# Fitting a nanobody to a PqqD family peptide chaperone

A binder gains from burying nonpolar surface, but pays for every charged group it strips of water without supplying a partner. The site considered here, on an HPr-rel-A system PqqD family peptide chaperone from an unclassified Sphingobium, poses both problems at once, because its hydrophobic side chains lie among acidic ones.

Target sequence: MTVPTRYRAAPATDLIVRALDDITLIYHRPSSQTHMVASPVPEILDALRTTPLTAPLPEREGPGVGSERSEPPAHATQTPAQILTTLSTHFDLGDPATARPVIAAHLEEMVALGLIHRA

Starting nanobody (VHH): QVQLVESGGGLVQPGRSLRLSCAASGYNVGTGYPAWYRQAPGKQRELVASIPSDFMKRYADSVKGRFTISRDNGKNTVYLQMNSLKPEDTAVYYCNVRRGAYWGQGTQVTVSS

Here is the predicted structure of the unmutated complex.
């Protein structure tokens, strides 16, 4: 018996997200790396960020702001099943038994990139 | 130069099926956020289906369970399988990629007895 893995989006201050038409650029401040991602990664990240815990994330951040930062509000943790439910309010994912492993694989890829964390 | 060419439209009886194709050149449908829209006379163009990824699709409520969007990345082509067609499905169907940036010329679908 295993406890389902839980995931949490990286803190809002760790990421700068910019949508470009059909791709999304995500700058990860702690690693100084920029990731170019396509669907379903931005949609999964948004699902983790739309669960209420805190105030909404800023839509955009200005370049070159070198001010002190307060600790950002934490995002809720979610299981792959909960993320699937959230995505299904906006998308047709087909059979949940088929969709869940696909989502789980993307979640682990996103952990490796630093976009989300295991909780 | 991006080109999208729709085909497969026609006149069919209610309850029949049609398969629309959208062959793309100059743009990759695998990452381009492909979608099908339709426009009936006197109405605004409306989203019918989109396929941001192979496992994640979106459908208008009026077509759920009857229409299926798919793509073949090897042929750079997007499809719309339309089953159980109704007179209300009568419209010009347009292929779109890059979230509205590129459109095809449209293909007419007419569902009539």
């Amino acid at each position: 018996m295993t406890v389902p893995t839980r995931y949490r989006a990286a803190p809002a201050t760790d990421l700068i997200v910019r949508a470009l038409d059909d791709i999304t650029l995500i700058y990860h401040r702690p690693s100084s790396q920029t990731h170019m991602v396509a669907s379903p990664v931005p949609e999964i990240l948004d699902a983790l960020r739309t669960t209420p815990l805190t105030a909404p994330l800023p839509e955009r951040e200005g370049p070159g702001v070198g001010s002190e930062r307060s600790e950002p509000p934490a995002h809720a943790t979610q299981t792959p099943a909960q993320i699937l439910t959230t995505l299904s309010t906006h998308f047709d994912l087909g059979d949940p038994a088929t969709a869940r492993p696909v989502i789980a694989a993307h979640l682990e890829e996103m952990v490796a990139l630093g976009l989300i964390h295991r909780a | 130069q991006v080109q999208l060419v729709e085909s497969g439209g026609g006149l069919v009886q209610p309850g029949r099926s049609l398969r629309l194709s959208c062959a793309a050149s100059g743009y990759n449908v695998g990452t381009g956020y492909p979608a099908w829209y339709r426009q009936a006379p006197g109405k605004q163009r409306e989203l019918v289906a989109s396929i941001p990824s192979d496992f994640m699709k979106r459908y208008a409520d009026s077509v759920k369970g009857r229409f299926t969007i798919s793509r073949d990345n090897g042929k750079n082509t997007v499809y719309l399988q339309m089953n159980s067609l109704k007179p209300e499905d009568t419209a010009v169907y347009y292929c779109n990629v890059r979230r509205g940036a590129y459109w095809g010329q449209g293909t007419q679908v007419t569902v009539s007895s």

All structures and binding changes below are computed from modelled interfaces, not measured. Numbering runs sequentially along each chain and follows no antibody scheme.

At the start, the binder's CDR2 lays Phe55 and Met56 against a largely nonpolar patch around target Pro40 and Leu93, while Lys57 and Tyr59 meet target Asp92. Tyr27 in CDR1 and Arg98 and Arg99 in CDR3 reach the target loop bearing Asp21 and Asp22. Each step alters the working design, the best so far, and is compared with it.

## Step 1: Lys57 to Phe and Tyr59 to Asn

With these CDR2 substitutions, predicted affinity falls sharply. Originally, Lys57 makes a backbone-to-backbone hydrogen bond with target Asp92, and Tyr59 rests against the same residue. The variant has no reliable placement. Losing a positive charge near the aspartate or losing the tyrosine ring could be responsible, and the step cannot separate them.

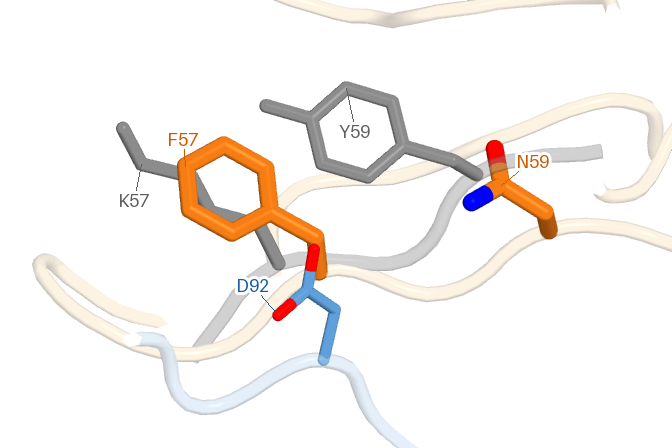
Lys57 to Phe and Tyr59 to Asn beside target Asp92, with old side chains gray, new ones orange and target residues blue. Dashes in these pictures mark polar contacts in a single prediction; a bond that most other predictions lack is treated as absent in the text.

## Step 2: Phe55 to Ala

This substitution is predicted to be damaging. The binder's phenyl ring covers target Pro40, Leu93 and the helix residues Ala99, Val102 and Ile103. With alanine the binding mode becomes uncertain, probably because a methyl group covers too little of this hydrophobic surface.

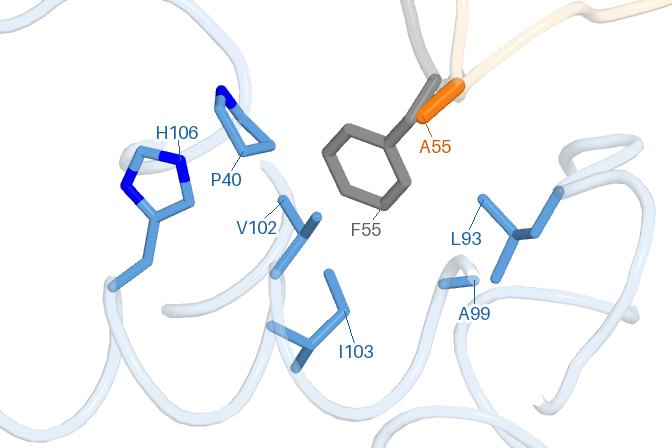
Phe55 to Ala, with target Pro40, Leu93, Ala99, Val102, Ile103 and His106.

## Step 3: Met56 to Lys

Lysine at binder position 56 makes the design far less likely to bind, by the model. Methionine nestles among target Pro40, Glu43, Phe91 and Leu93, whereas the variant finds no dependable fit. Lysine is similarly long and flexible, so the likely cost is burying its charge among mostly nonpolar neighbours.

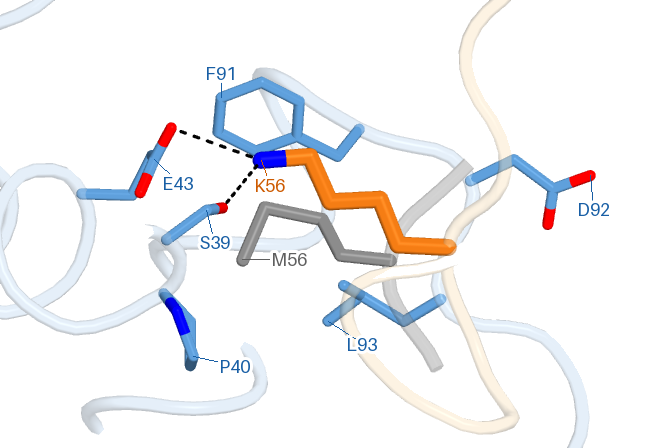
Met56 to Lys, with target Ser39, Pro40, Glu43, Phe91, Asp92 and Leu93.

## Step 4: Met56 to Arg

Predicted affinity drops steeply with arginine, and no convincing complex emerges. Arginine could in principle pair with target Glu43, but that apparently cannot replace methionine's packing against the target's Pro40, Phe91 and Leu93. A nearby acid does not guarantee a good home for a cation.

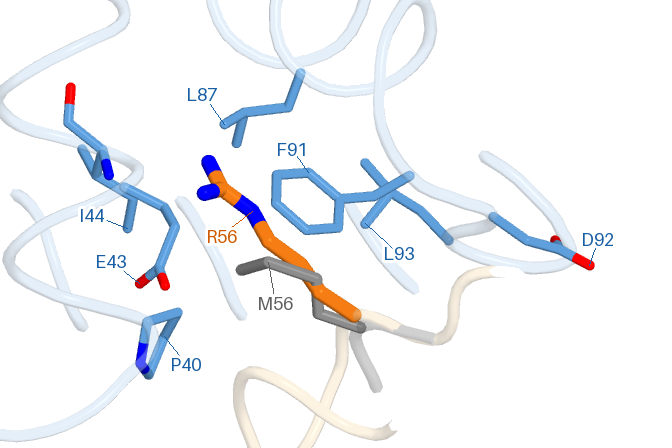
Met56 to Arg, overlaid on the earlier design's pose, with target Pro40, Glu43, Phe91 and Leu93 among the residues drawn.

## Step 5: Tyr27 to Phe and Arg98 to Gln

Together these substitutions are predicted to be severely damaging. They remove the CDR1 hydroxyl of Tyr27, which hydrogen-bonds to target Asp22, and the CDR3 charge of Arg98, which forms a salt bridge with target Asp21. The variant's position is unresolved. Weaker pairing with the acidic loop is a plausible cause, though neither substitution is tested alone.

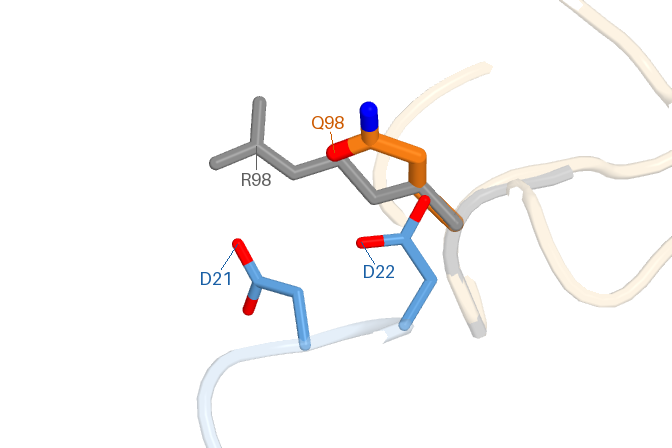
Arg98 to Gln, overlaid on the earlier design's pose, with target Asp21 and Asp22.

## Step 6: Gly32 to His and Ser53 to Trp

By the model, this pair leaves the nanobody less likely to bind. Gly32 in CDR1 only grazes target Asp22, and Ser53 in CDR2 just brushes target Ser39 and Pro40. The larger rings yield no trustworthy arrangement, perhaps because one or both crowd the interface.

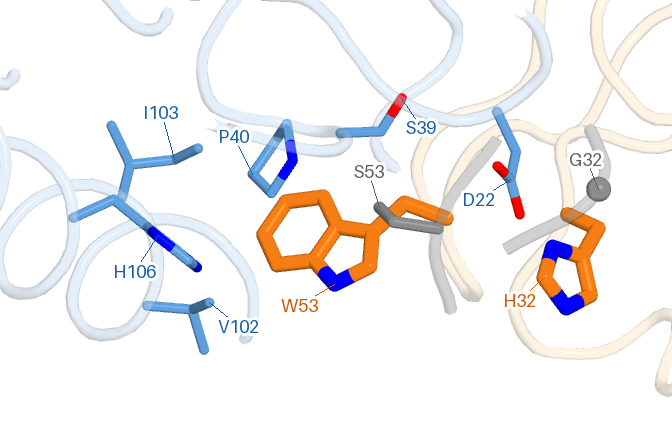
Gly32 to His and Ser53 to Trp, with target Asp22, Ser39, Pro40, Val102, Ile103 and His106.

## Step 7: Tyr59 to Ser

Shortening Tyr59 to serine lowers predicted affinity. The binder keeps a hydroxyl but loses the ring that lies against target Asp92, and its placement becomes doubtful. This suggests that the ring matters, and that its loss may explain part of step 1.

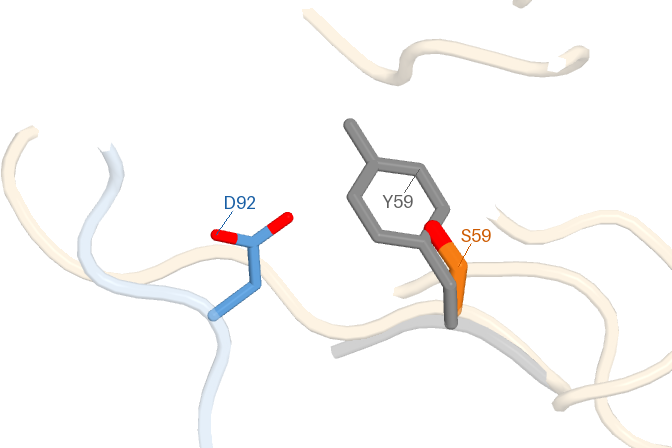
Tyr59 to Ser, overlaid on the earlier design's pose, with target Asp92.

## Step 8: Pro52 to Gln

This CDR2 substitution is predicted to be tolerated, with essentially no change. Proline scarcely reaches target Ser39. Glutamine adds a backbone hydrogen bond with Ser39 and packs against both it and target Phe91, while the binder's Met56 gains target Leu87. The contacts do not explain why these additions bring no benefit, and the starting sequence remains the working design.

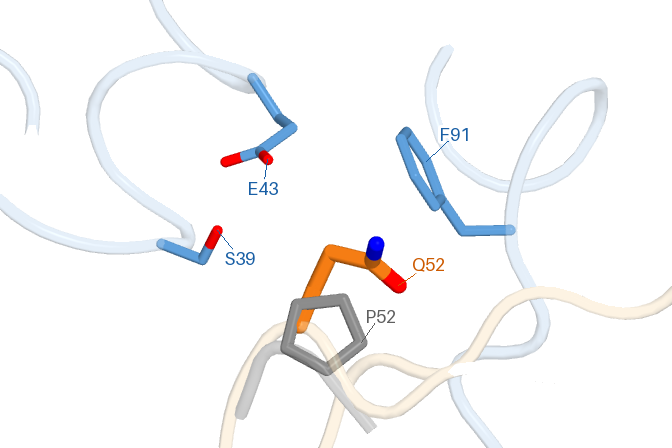
Pro52 to Gln, with target Ser39, Glu43 and Phe91.

## Step 9: Pro52 to Phe

With phenylalanine at 52, predicted affinity rises, and this becomes the working design. Proline's faint contact with target Ser39 gives way to packing on target Phe91. Elsewhere, binder Tyr33 settles against Ser39 and hydrogen-bonds to its backbone, and binder Arg58 bonds to the backbone of target His90. An aromatic ring probably suits Phe91 better than glutamine's amide, though the neighbouring adjustments may also contribute.

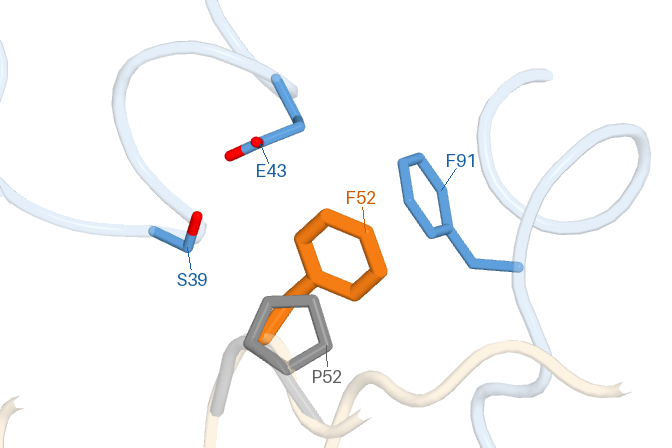
Pro52 to Phe, with target Ser39, Glu43 and Phe91.

## Step 10: Met56 to Asn and Lys57 to Trp

Predicted affinity falls a long way with this pair. Met56's packing among target Pro40, Glu43, Phe91 and Leu93 and Lys57's backbone bond to target Asp92 give way to an uncertain complex. Short, polar asparagine seems ill suited to methionine's place, but the bulky, uncharged tryptophan could also be at fault.

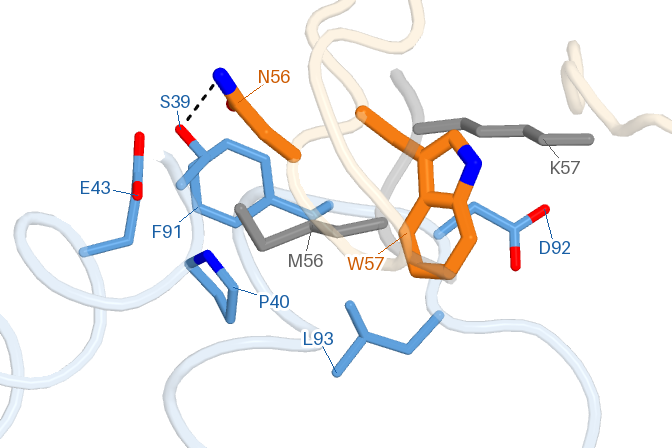
Met56 to Asn and Lys57 to Trp, with target Ser39, Pro40, Glu43, Phe91, Asp92 and Leu93.

## Step 11: Phe55 to Val and Lys57 to Arg

The combination is predicted to be advantageous, and both substitutions carry forward. Phe55 lies on target Pro40, Leu93, Val102 and Ile103 in the preceding design, while valine touches the helix at Ala99 and Val102. Arg57 preserves the charge and the backbone bond to target Asp92.

New packing appears between binder Tyr27 and target Asp22, binder Phe52 and target Glu43, and binder Ser53 and target Pro40. A smaller residue at 55 may let the loop sit closer, but neither substitution can be credited alone.

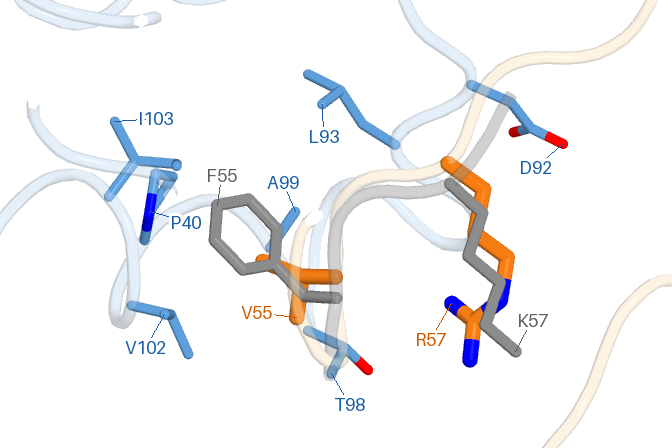
Phe55 to Val and Lys57 to Arg, with target Pro40, Asp92, Leu93, Thr98, Ala99, Val102 and Ile103.

## Step 12: Ser53 to Ala and Arg99 to Asn

These substitutions make the design much less likely to bind, by the model, and leave its orientation unclear. Binder Ser53 rests on target Pro40, while binder Arg99 hydrogen-bonds to the backbone of target Asp21 and forms a salt bridge with target Glu43. Asparagine lacks arginine's reach and charge, a reasonable explanation, although the lost serine hydroxyl may matter too.

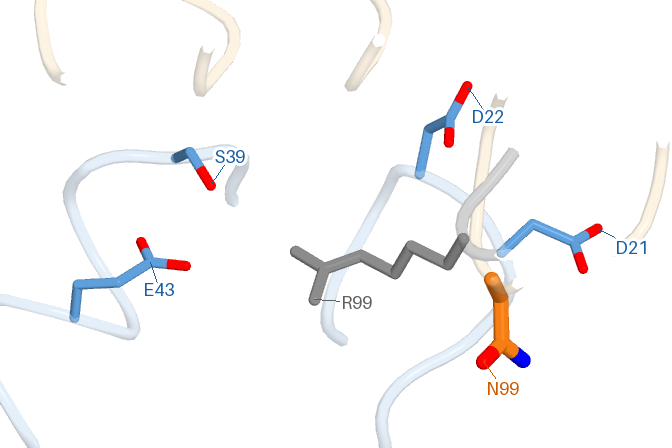
Arg99 to Asn, overlaid on the earlier design's pose, with target Asp21, Asp22, Ser39 and Glu43.

## Step 13: Phe52 to Tyr and Ser53 to Asp

This pair is predicted to be strongly damaging. Tyr52 keeps phenylalanine's contacts with target Glu43 and Phe91 and adds target Ser39. Asp53 trades serine's packing on target Pro40 for a hydrogen bond to target His106. These contacts do not account for the loss. Stripping water from the new hydroxyl or carboxylate may cost more than it returns.

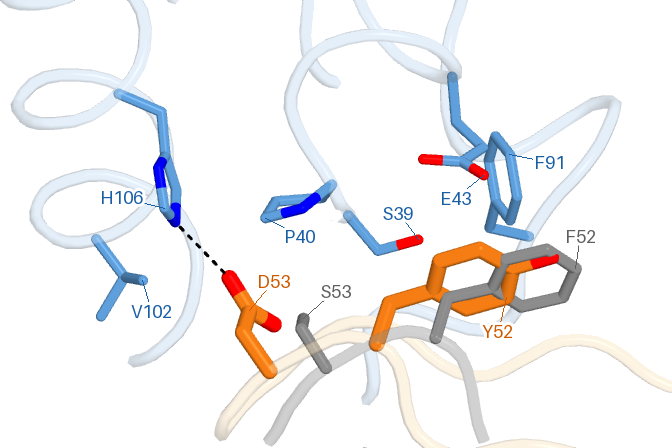
Phe52 to Tyr and Ser53 to Asp, with target Ser39, Pro40, Glu43, Phe91, Val102 and His106.

## Step 14: Val55 to Ile

Isoleucine raises predicted affinity and enters the working design. It keeps valine's contacts with target Ala99 and Val102 and extends to Ile103, so the extra carbon seems to cover the helix more fully. The gain comes even though the packing that binder Tyr27, Phe52 and Ser53 acquire in step 11 disappears.

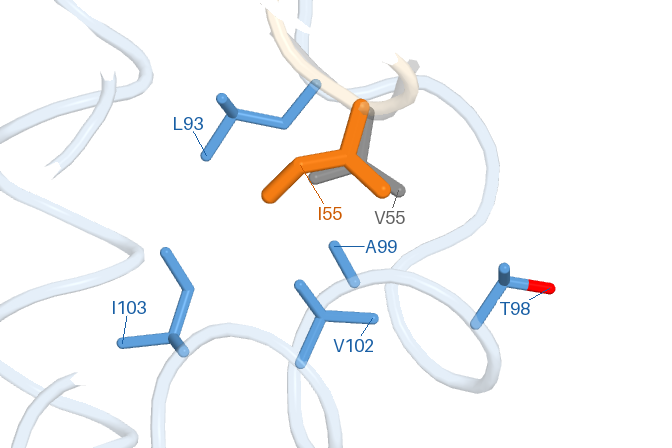
Val55 to Ile, with target Leu93, Thr98, Ala99, Val102 and Ile103.

## Step 15: Ile55 to Arg

Arginine here sends predicted affinity sharply down, with no credible bound arrangement. Isoleucine's partners on the target, Ala99, Val102 and Ile103, all have hydrocarbon side chains, which presumably offer a guanidinium group nothing in exchange for lost water.

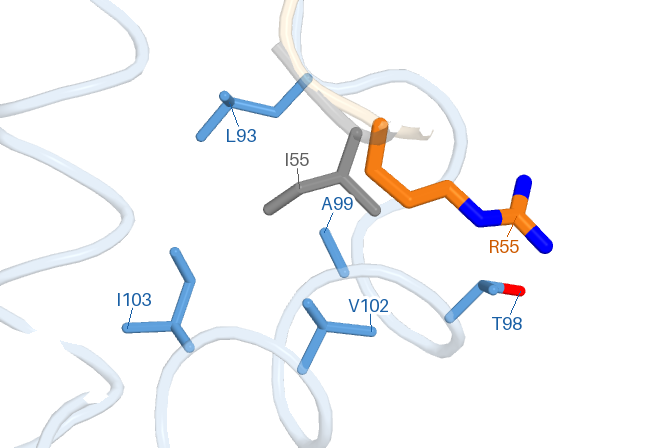
Ile55 to Arg, with target Leu93, Thr98, Ala99, Val102 and Ile103.

## Step 16: Tyr27 to Arg and Gly32 to Pro

With both CDR1 substitutions the design is more likely to bind, by the model, and both are kept. Tyr27's hydrogen bond to target Asp22 goes, and Arg27 makes no lasting contact. Pro32 packs on Asp22, where glycine has no stable contact. Binder Ser53 now touches target Ser39, and binder Arg99 shifts its hydrogen bond from the backbone of target Asp21 to that of Leu20.

Proline may stiffen the loop, and arginine may add long-range attraction to the acids, but their effects are not separated. Tyr27's bond is dispensable here, which hints that losing Arg98 matters more in step 5.

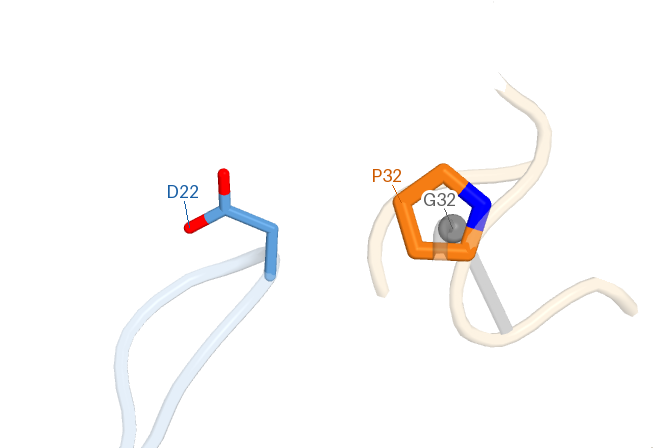
Gly32 to Pro, with target Asp22.

## Step 17: Met56 to Ala

Trimming Met56 to alanine is predicted to be highly damaging. Its packing against target Pro40, Glu43, Phe91 and Leu93 is replaced by no well-defined interface. Since alanine introduces no charge, this position appears to need nonpolar bulk as well as neutrality.

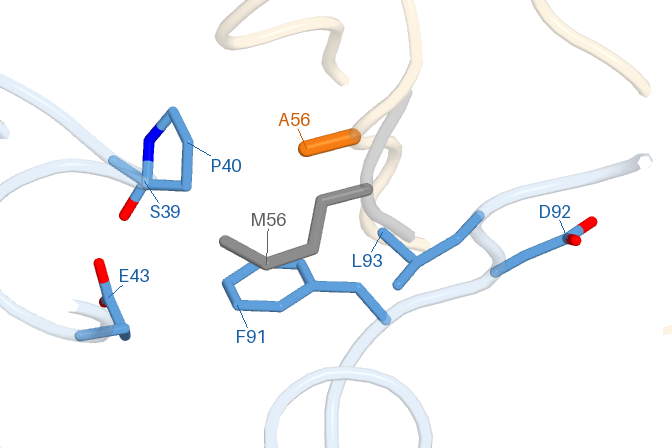
Met56 to Ala, with target Ser39, Pro40, Glu43, Phe91, Asp92 and Leu93.

## The resulting design

The best design overall comes from step 16 and differs from the start by Tyr27 to Arg, Gly32 to Pro, Pro52 to Phe, Phe55 to Ile and Lys57 to Arg. Its predicted affinity is far higher than the starting nanobody's, and its interface is modelled with confidence.

Final sequence: QVQLVESGGGLVQPGRSLRLSCAASGRNVGTPYPAWYRQAPGKQRELVASIFSDIMRRYADSVKGRFTISRDNGKNTVYLQMNSLKPEDTAVYYCNVRRGAYWGQGTQVTVSS

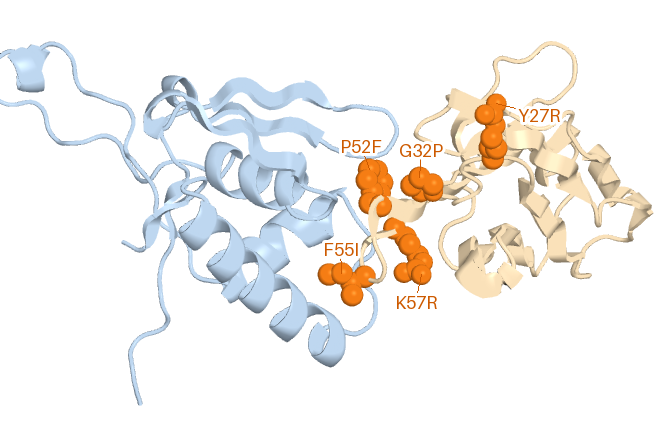
The whole final complex, with the target pale blue, the binder pale orange and side chains that differ from the start as orange spheres.

## What this target wants from a binder

The predictions favor a hydrophobic centre in CDR2. Binder Met56 fits among target Pro40, Glu43, Phe91 and Leu93, and every replacement tried is predicted to be very damaging. Position 55 does best with isoleucine against the target helix at Ala99, Val102 and Ile103, and position 52 with phenylalanine against target Phe91.

Around this centre, the favored design meets target Asp92 with the backbone of Arg57 and the ring of Tyr59, and target Ser39 with Tyr33 and a small Ser53. At the acidic loop, binder Pro32 packs on Asp22, Arg98 forms salt bridges with Asp21 and Asp22, and Arg99 bonds to the backbone of Leu20.

The predictions argue against positive charge or alanine at binder positions 55 and 56, and against shrinking Tyr59. Less certainly, since the evidence comes from paired substitutions, they also discourage removing the CDR3 arginines, putting an aromatic residue at 57, or placing a bulky or acidic one at 53.